Researcher: A glutamate stands out on one helix of this target, with small alanines and a serine around it. The protein is a bacterial DUF4440 domain-containing protein, and the binder is an 80-residue minibinder.

Target sequence: MSVVEAGDREAVVRAERALAEAHLSLALGVIDDLLHPDYVIVQPGGSVEAKAEVLASYRTGTRRWDKAGVDQLDVRLYDGTVVVIGRWQASGQNGAEHFDYQARFLSVWVKQNGRWQNVAYQSTEISGD

Starting binder: SEEQEAQIEEVLEALEEQLGVSEELAYVALERYQNGMGLPDVVEEFIEDNGYSEDDYDDLETLFALLFVVARGNKNIFYN

Co-folded model of the target and the binder:
């Protein structure tokens, strides 16, 4: 049985926040480093996309963020794997279209070569009241 | 759109110049993707069918991802 190491919770929290923050400047190199090579996202509508598709969409698309952050992080540690349930808040422009929304997300992180990398992600939009 | 078409042409040119992938074969790969095959599987099948090496996997994946995402258009908004 693997042992949860001191500081693993804090390291994953930092990684979550760094990944979110990298969207503000569209720092593709930072995003690339934080995503596991086997990363997948399950999109609204059920499609499953790989890391290469996500990076391609950021590189070729018009989406730009004015706000990109996470909070309400519930971090669950399991033998070298971490599940995070949290809240994503984002606003900005996608071309001429403004967006401003929140979502409840579930993400999975694994530690490889001393680094935590996001390996899976899905979210559900939180309706505004 | 004109911008979308220009981006597609740019990626097709890179596929041919960098990896020797003809436009015809690139559109075969795109069709498989549009029919629901995941990107990793499209790349692996392309390698097997056309005599590429697994060493070409990352470069093929990168350029095919660009082609597929541009061909799909801006309708697919990623959350995160």
């Amino acid at each position: 049985m693997s042992v949860v190491e001191a500081g693993d919770r804090e390291a994953v929290v930092r990684a979550e926040r760094a990944l979110a923050e990298a969207h503000l400047s569209l720092a593709l190199g930072v995003i690339d480093d934080l995503l596991h090579p086997d990363y997948v996202i399950v999109q609204p509508g059920g499609s499953v996309e790989a890391k290469a598709e996500v990076l391609a969409s950021y590189r070729t698309g018009t989406r730009r963020w004015d706000k990109a952050g996470v909070d309400q992080l519930d971090v669950r540690l399991y033998d070298g794997t971490v599940v995070v349930i949290g809240r994503w808040q984002a606003s900005g422009q996608n071309g001429a279209e403004h967006f401003d929304y929140q979502a409840r997300f579930l993400s999975v992180w694994v530690k490889q070569n001393g680094r935590w990398q996001n390996v899976a992600y899905q979210s559900t939009e939180i309706s505004g009241d | 759109s004109e911008e979308q078409e220009a981006q597609i042409e740019e990626v097709l040119e890179a596929l041919e110049e960098q990896l020797g992938v003809s436009e015809e074969l690139a559109y075969v790969a795109l069709e498989r993707y549009q029919n629901g095959m995941g990107l990793p599987d499209v790349v692996e099948e392309f390698i097997e069918d056309n005599g590429y090496s697994e060493d070409d996997y990352d470069d093929l994946e990168t350029l095919f991802a660009l082609l597929f995402v541009v061909a799909r258009g801006n309708k697919n908004i990623f959350y995160n």

How do they meet?

Modeller: All structures and effects on binding here are model predictions, with no experiment behind them. That glutamate, the target's E53, meets binder Y33 and L39. The binder's fourth helix lies along target A52, E53, A56, S57 and T60, and its tail reaches the target's Y101 and Y121.

Researcher: The first round is A65->Q/F78->Q, in the fourth helix and the tail. What happens?

Modeller: Predicted binding is sharply reduced, and no reliable pose emerges. Binder A65 sits against target A52 and E53, where glutamine may not fit, while F78 only grazes target Q43 and R63. Either mutation could be responsible.

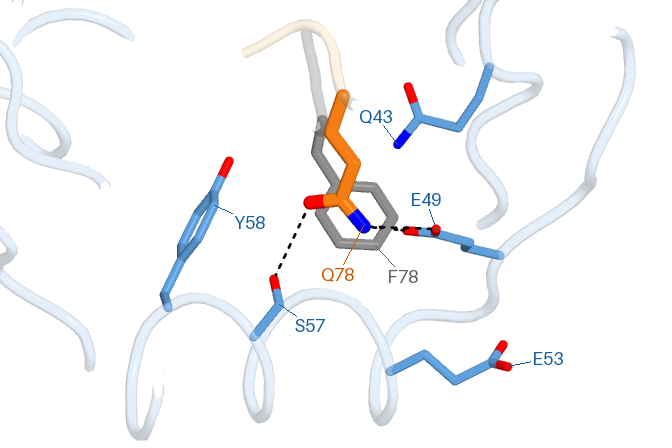
F78->Q near target Q43, E49 and S57, with the old side chain gray, the new one orange and target residues blue. Dashes in these pictures mark polar contacts in a single prediction; the discussion ignores those that don't recur across predictions.

Researcher: And E61->T/V69->H, both in the fourth helix?

Modeller: It ranks far worse, with no dependable placement. In the baseline, binder E61 rests on target A52, and V69 nestles among E53, A56 and S57. A polar ring may suit that spot less than a compact valine does.

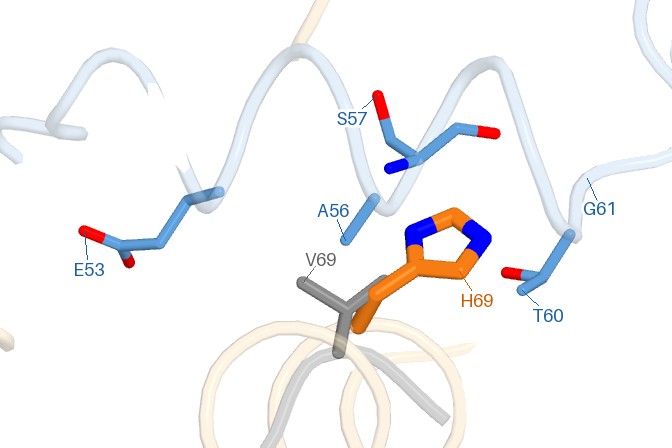
V69->H with target E53, A56 and S57.

Researcher: What about P40->Y/I77->Q/F78->L, in the third helix and tail?

Modeller: The modelled interface deteriorates. Binder Y40 keeps proline's contact with target A50 and adds a hydrogen bond to the backbone of target P37. L78 settles against target Q43, while position 77 stays peripheral. These apparent gains leave the decline unexplained.

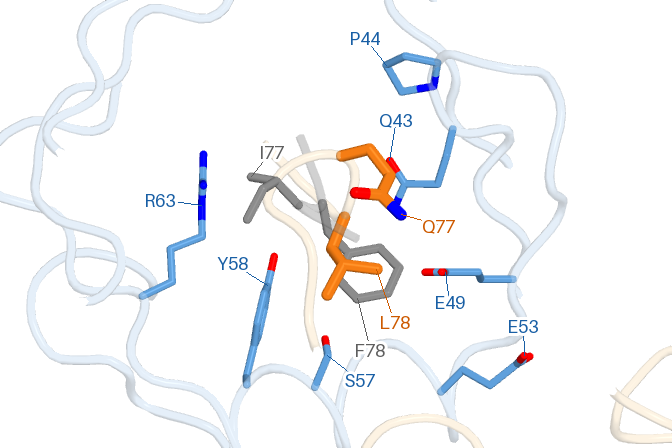
I77->Q/F78->L near target Q43, P44 and R63.

Researcher: How does L39->S/E61->D fare?

Modeller: Far worse, and the binder cannot be placed with confidence. Both side chains get shorter, so I suspect a loss of surface where binder L39 covers target E53 and E61 meets A52.

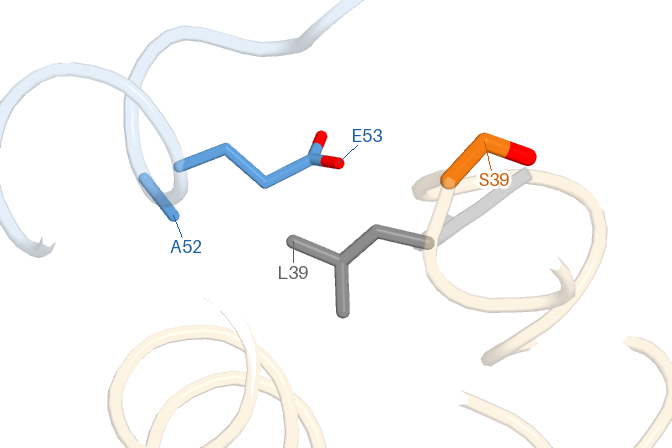
L39->S, overlaid on the earlier pose, with target A52 and E53.

Researcher: Does Q7->M/A65->L change anything?

Modeller: Predicted binding falls steeply, leaving the pose uncertain. Methionine cannot replace the hydrogen bond from binder Q7, in the first helix, to the target's T60 backbone. Leucine also adds bulk against target A52 and E53.

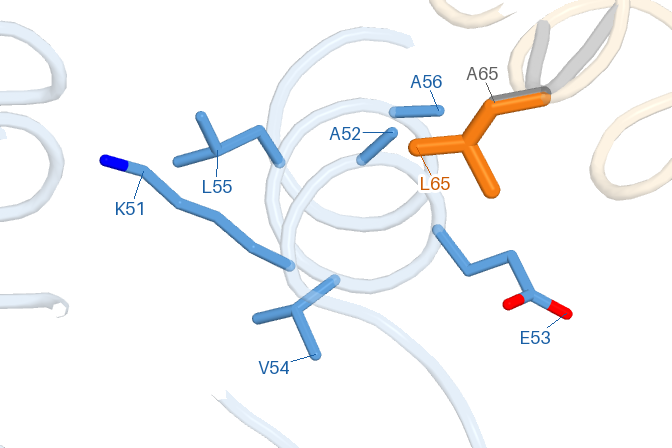
A65->L, overlaid on the earlier pose, with target A52, E53 and A56.

Researcher: Next is S22->T/L66->E/N80->Q.

Modeller: The modelled interface improves, and this becomes the baseline. Binder L66 touched target A56, whereas E66 lies along R59 and forms a salt bridge with it. That charge pairing is a plausible cause, though not isolated. At the binder's terminus, Q80 stays against target Y121 but lacks N80's backbone hydrogen bond to H23. Binder T22, in a loop, has no lasting target contact.

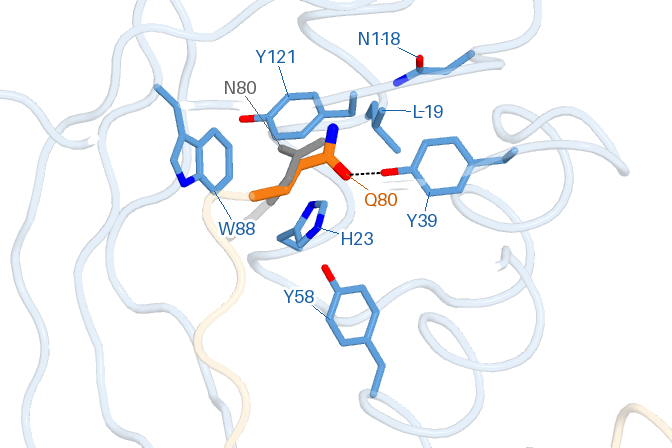
N80->Q with target H23, Y39 and Y121.

Researcher: From there, what does E66->F/Y79->W do?

Modeller: It ranks worse. Binder F66 spreads over target A56, R59 and T60 but gives up the salt bridge. W79 trades tyrosine's packing against target Y101 for a backbone hydrogen bond to it and contact with P44 and E125. Binder Q7 also loses its bond to T60. The added aromatic surface apparently fails to cover these losses.

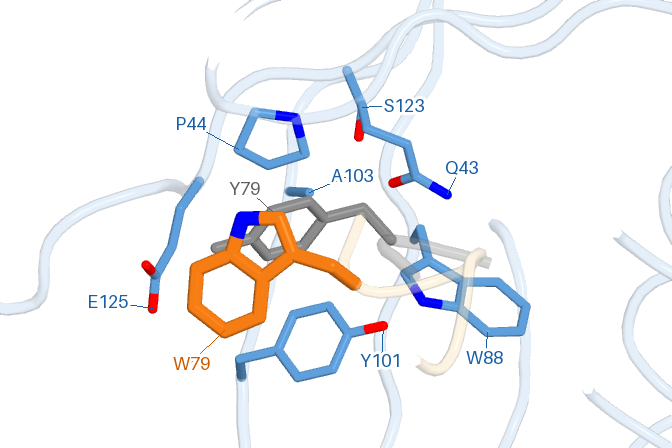
Y79->W with target P44, Y101 and E125.

Researcher: And N74->L/I77->Y, both in the tail?

Modeller: Predicted binding is reduced. Binder N74 brushed target S57 and G61, while L74 only skims T62. Y77 retains a faint contact with target R63, dropping isoleucine's with Q43 and P44. Such marginal contacts say little about why.

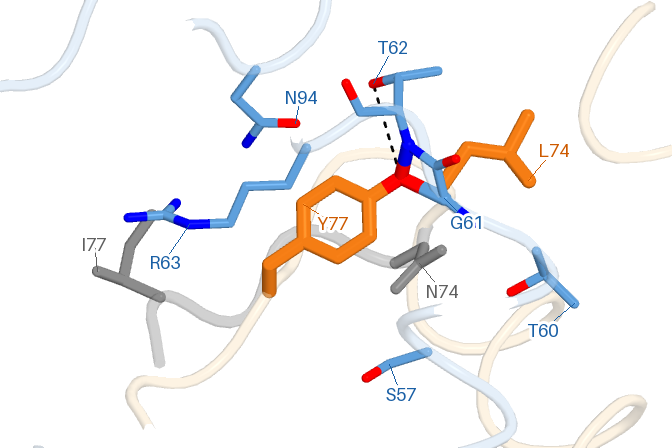
N74->L/I77->Y near target S57, T62 and R63.

Researcher: What comes of V70->R/Y79->E?

Modeller: The modelled interface deteriorates. Binder R70 meets target T60 as valine did, without finding a charged partner. E79 moves from target Y101 to I41 and Y121, with a backbone hydrogen bond to W88, in largely hydrophobic surroundings that may disfavor a charge. Binder Q7 loses its T60 bond, and E66 its packing against R59.

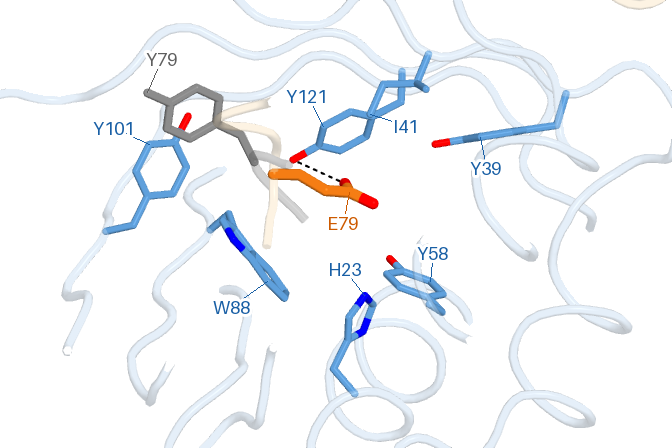
Y79->E with target I41, W88 and Y121.

Researcher: How about the neighbors A65->M/E66->D?

Modeller: That variant ranks far worse. Binder D66 still pairs with target R59, and M65 reaches beyond A52 to E53 and A56. Binder R72 gains a salt bridge to E53, but Y33 and L39 both lose hold of that glutamate. I infer that methionine crowds them away, although the shorter acid may contribute.

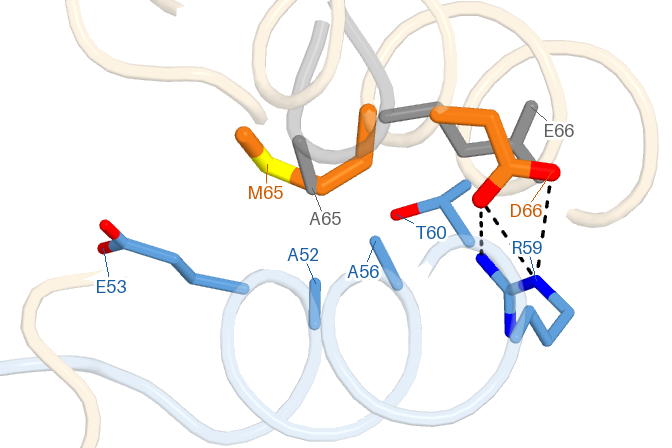
A65->M/E66->D with target A52, E53, A56 and R59.

Researcher: And A65->K/E66->D/F78->I?

Modeller: Predicted binding is greatly reduced, with no trustworthy pose. Lysine could in principle pair with target E53, but it is long for the space beside A52. The variant also shortens the binder's partner for R59 and removes the F78 ring, which in this baseline lies against target E49 and S57.

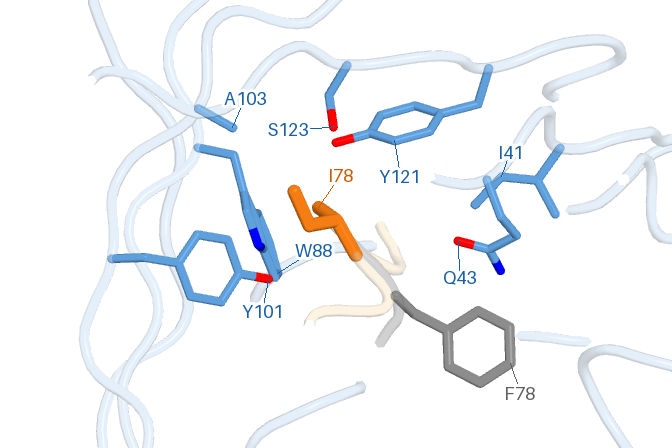
F78->I with target I41, Q43 and Y101.

Researcher: What do V28->A/Y33->R do in the second helix?

Modeller: Predicted binding is improved, and both mutations carry forward. Binder Y33 rested against target E53 and hydrogen-bonded to it. R33 forms a salt bridge there and also bonds to the backbone of target V48, something its long reach and several donors allow. Position 28 makes no steady target contact, so arginine is the likelier cause. Binder L39 takes over target A50 from P40, Q80 gains a backbone bond to Y58, and E66 loses its packing against R59.

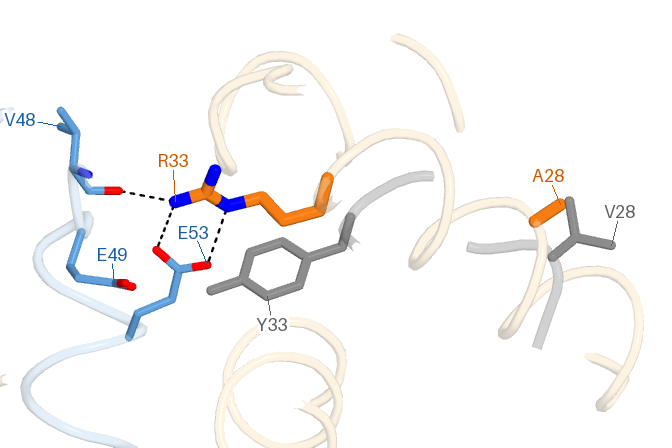
V28->A/Y33->R with target V48, E49 and E53.

Researcher: Then R33->H/A65->Y?

Modeller: The modelled interface deteriorates badly, and no convincing pose remains. Histidine is shorter and mostly neutral, so it is unlikely to bridge target E53 and V48 as binder R33 does. Tyrosine meanwhile puts a large ring where alanine fits against A52 and E53.

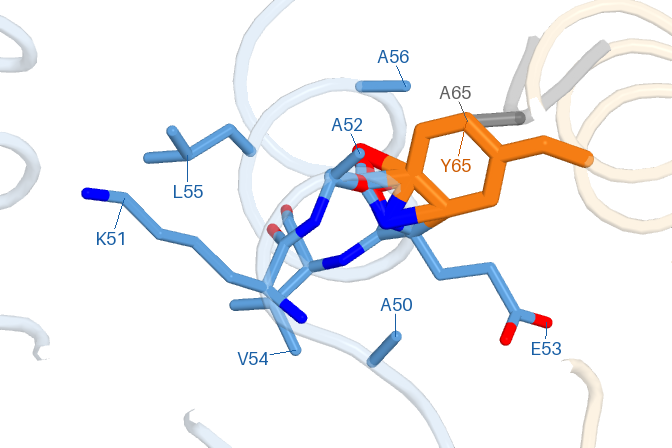
A65->Y with target A52, E53 and A56.

Researcher: Where does L39->E/Q80->N land?

Modeller: It ranks worse. Binder E39 loses leucine's contacts with target A50 and E53, perhaps repelled by that acid. N80 exchanges glutamine's contacts with target Y39, Y58 and Y121 for backbone bonds to R63 and Y101. Binder M37 and P40 find new contacts around target S47 and V48, apparently without compensating.

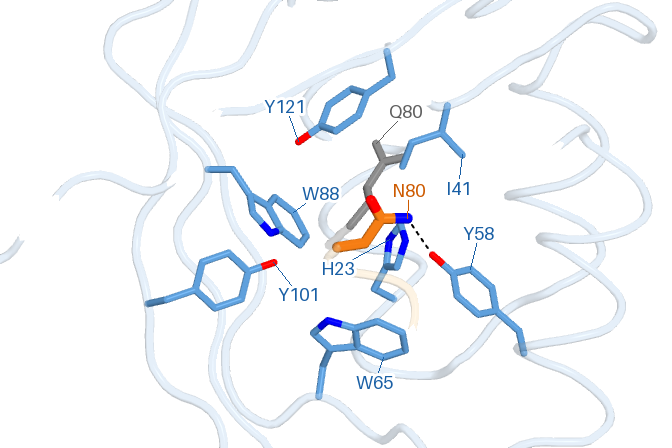
Q80->N with target Y58, Y101 and Y121.

Researcher: What is the effect of R33->F/N76->H?

Modeller: Predicted binding is reduced. Binder F33 leans on target E53 but can offer neither the salt bridge nor the bond to V48. In the tail, H76 loses asparagine's hydrogen bond to target N94. Binder R72 picks up E53 and other contacts reshuffle, but the lost polar links probably matter more.

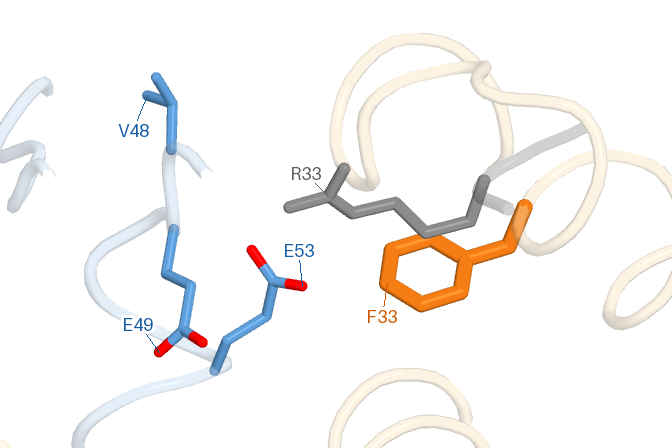
R33->F with target V48, E49 and E53.

Researcher: And V11->I/N74->F, in the first helix and tail?

Modeller: The modelled interface improves, giving a new baseline. Binder N74 had no steady partner by this stage, whereas F74 lies across target S57, T60 and G61. Binder R72 gains packing against E49 and a hydrogen bond to S57, and F78 a backbone bond to Q43. Position 11 stays away from the target. Since the earlier leucine variant ranked worse, a flat ring may suit this patch better than hydrophobicity alone, though neither was tested singly.

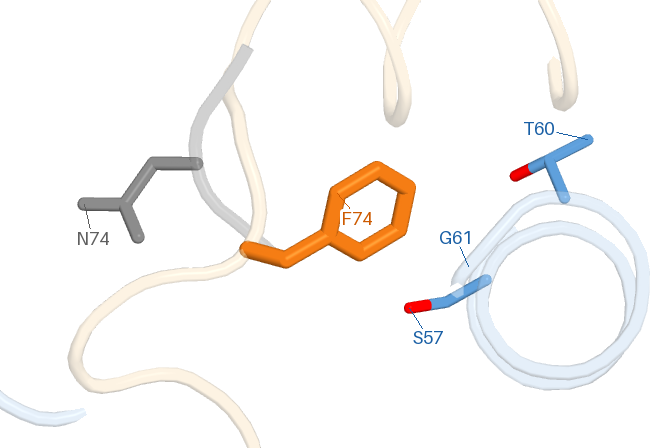
N74->F with target S57, T60 and G61.

Researcher: What about L39->F/V70->P/Y79->D?

Modeller: It ranks far worse, and the pose shifts. Binder F39 adds target A52 to leucine's contacts, but P70 loses T60, and proline probably distorts the fourth helix. D79 only brushes target Q43, where tyrosine grazed W88, Y101 and Y121. Binder F74 slips from T60 toward E49, and R72 trades packing against E49 and its S57 bond for a salt bridge with E53.

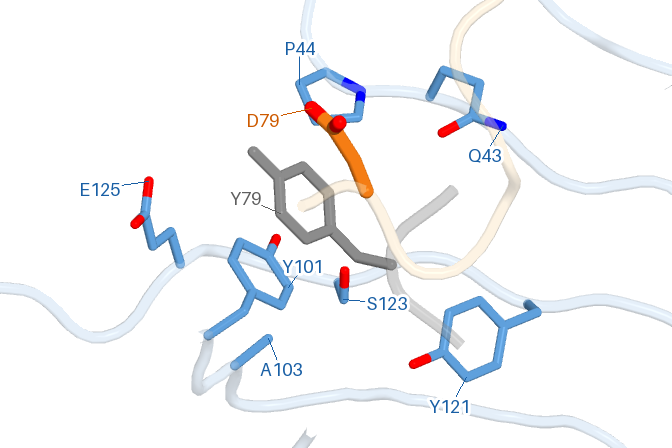
Y79->D with target Q43, Y101 and Y121.

Researcher: Which design comes out best overall?

Modeller: The one carrying V11->I/S22->T/V28->A/Y33->R/L66->E/N74->F/N80->Q. It ranks far better than the start, with a confidently predicted interface.

Final binder: SEEQEAQIEEILEALEEQLGVTEELAYAALERRQNGMGLPDVVEEFIEDNGYSEDDYDDLETLFAELFVVARGFKNIFYQ

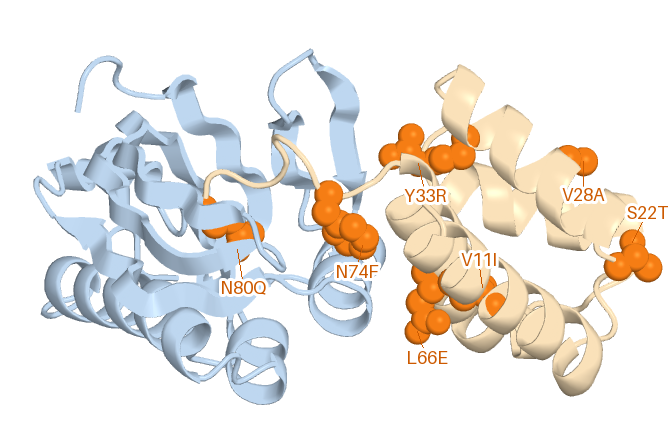
The final complex, with the target pale blue, the binder pale orange and side chains that differ from the start as orange spheres.

Researcher: So what does this target want from a binder?

Modeller: The predictions favor close packing along its helix, flanked by complementary charges. That means arginine at binder position 33 for target E53 and the V48 backbone, glutamate at 66 for R59, and R72 for E49 and S57. Binder L39, A65, V69 and V70 supply compact nonpolar surface from target A50 to T60, and phenylalanine at 74 covers S57, T60 and G61. At the edges, binder Q7 bonds to target T60, E61 rests on A52, I77 and F78 engage Q43, and Q80 meets Y39 and Y121.

The clearest thing to avoid is enlarging binder A65, since every such variant ranks far worse. The predictions also disfavor replacing L39 or Y79, giving up the charge at 33 or 66, and putting proline in the fourth helix. Every round combines mutations, so each of these preferences remains an inference.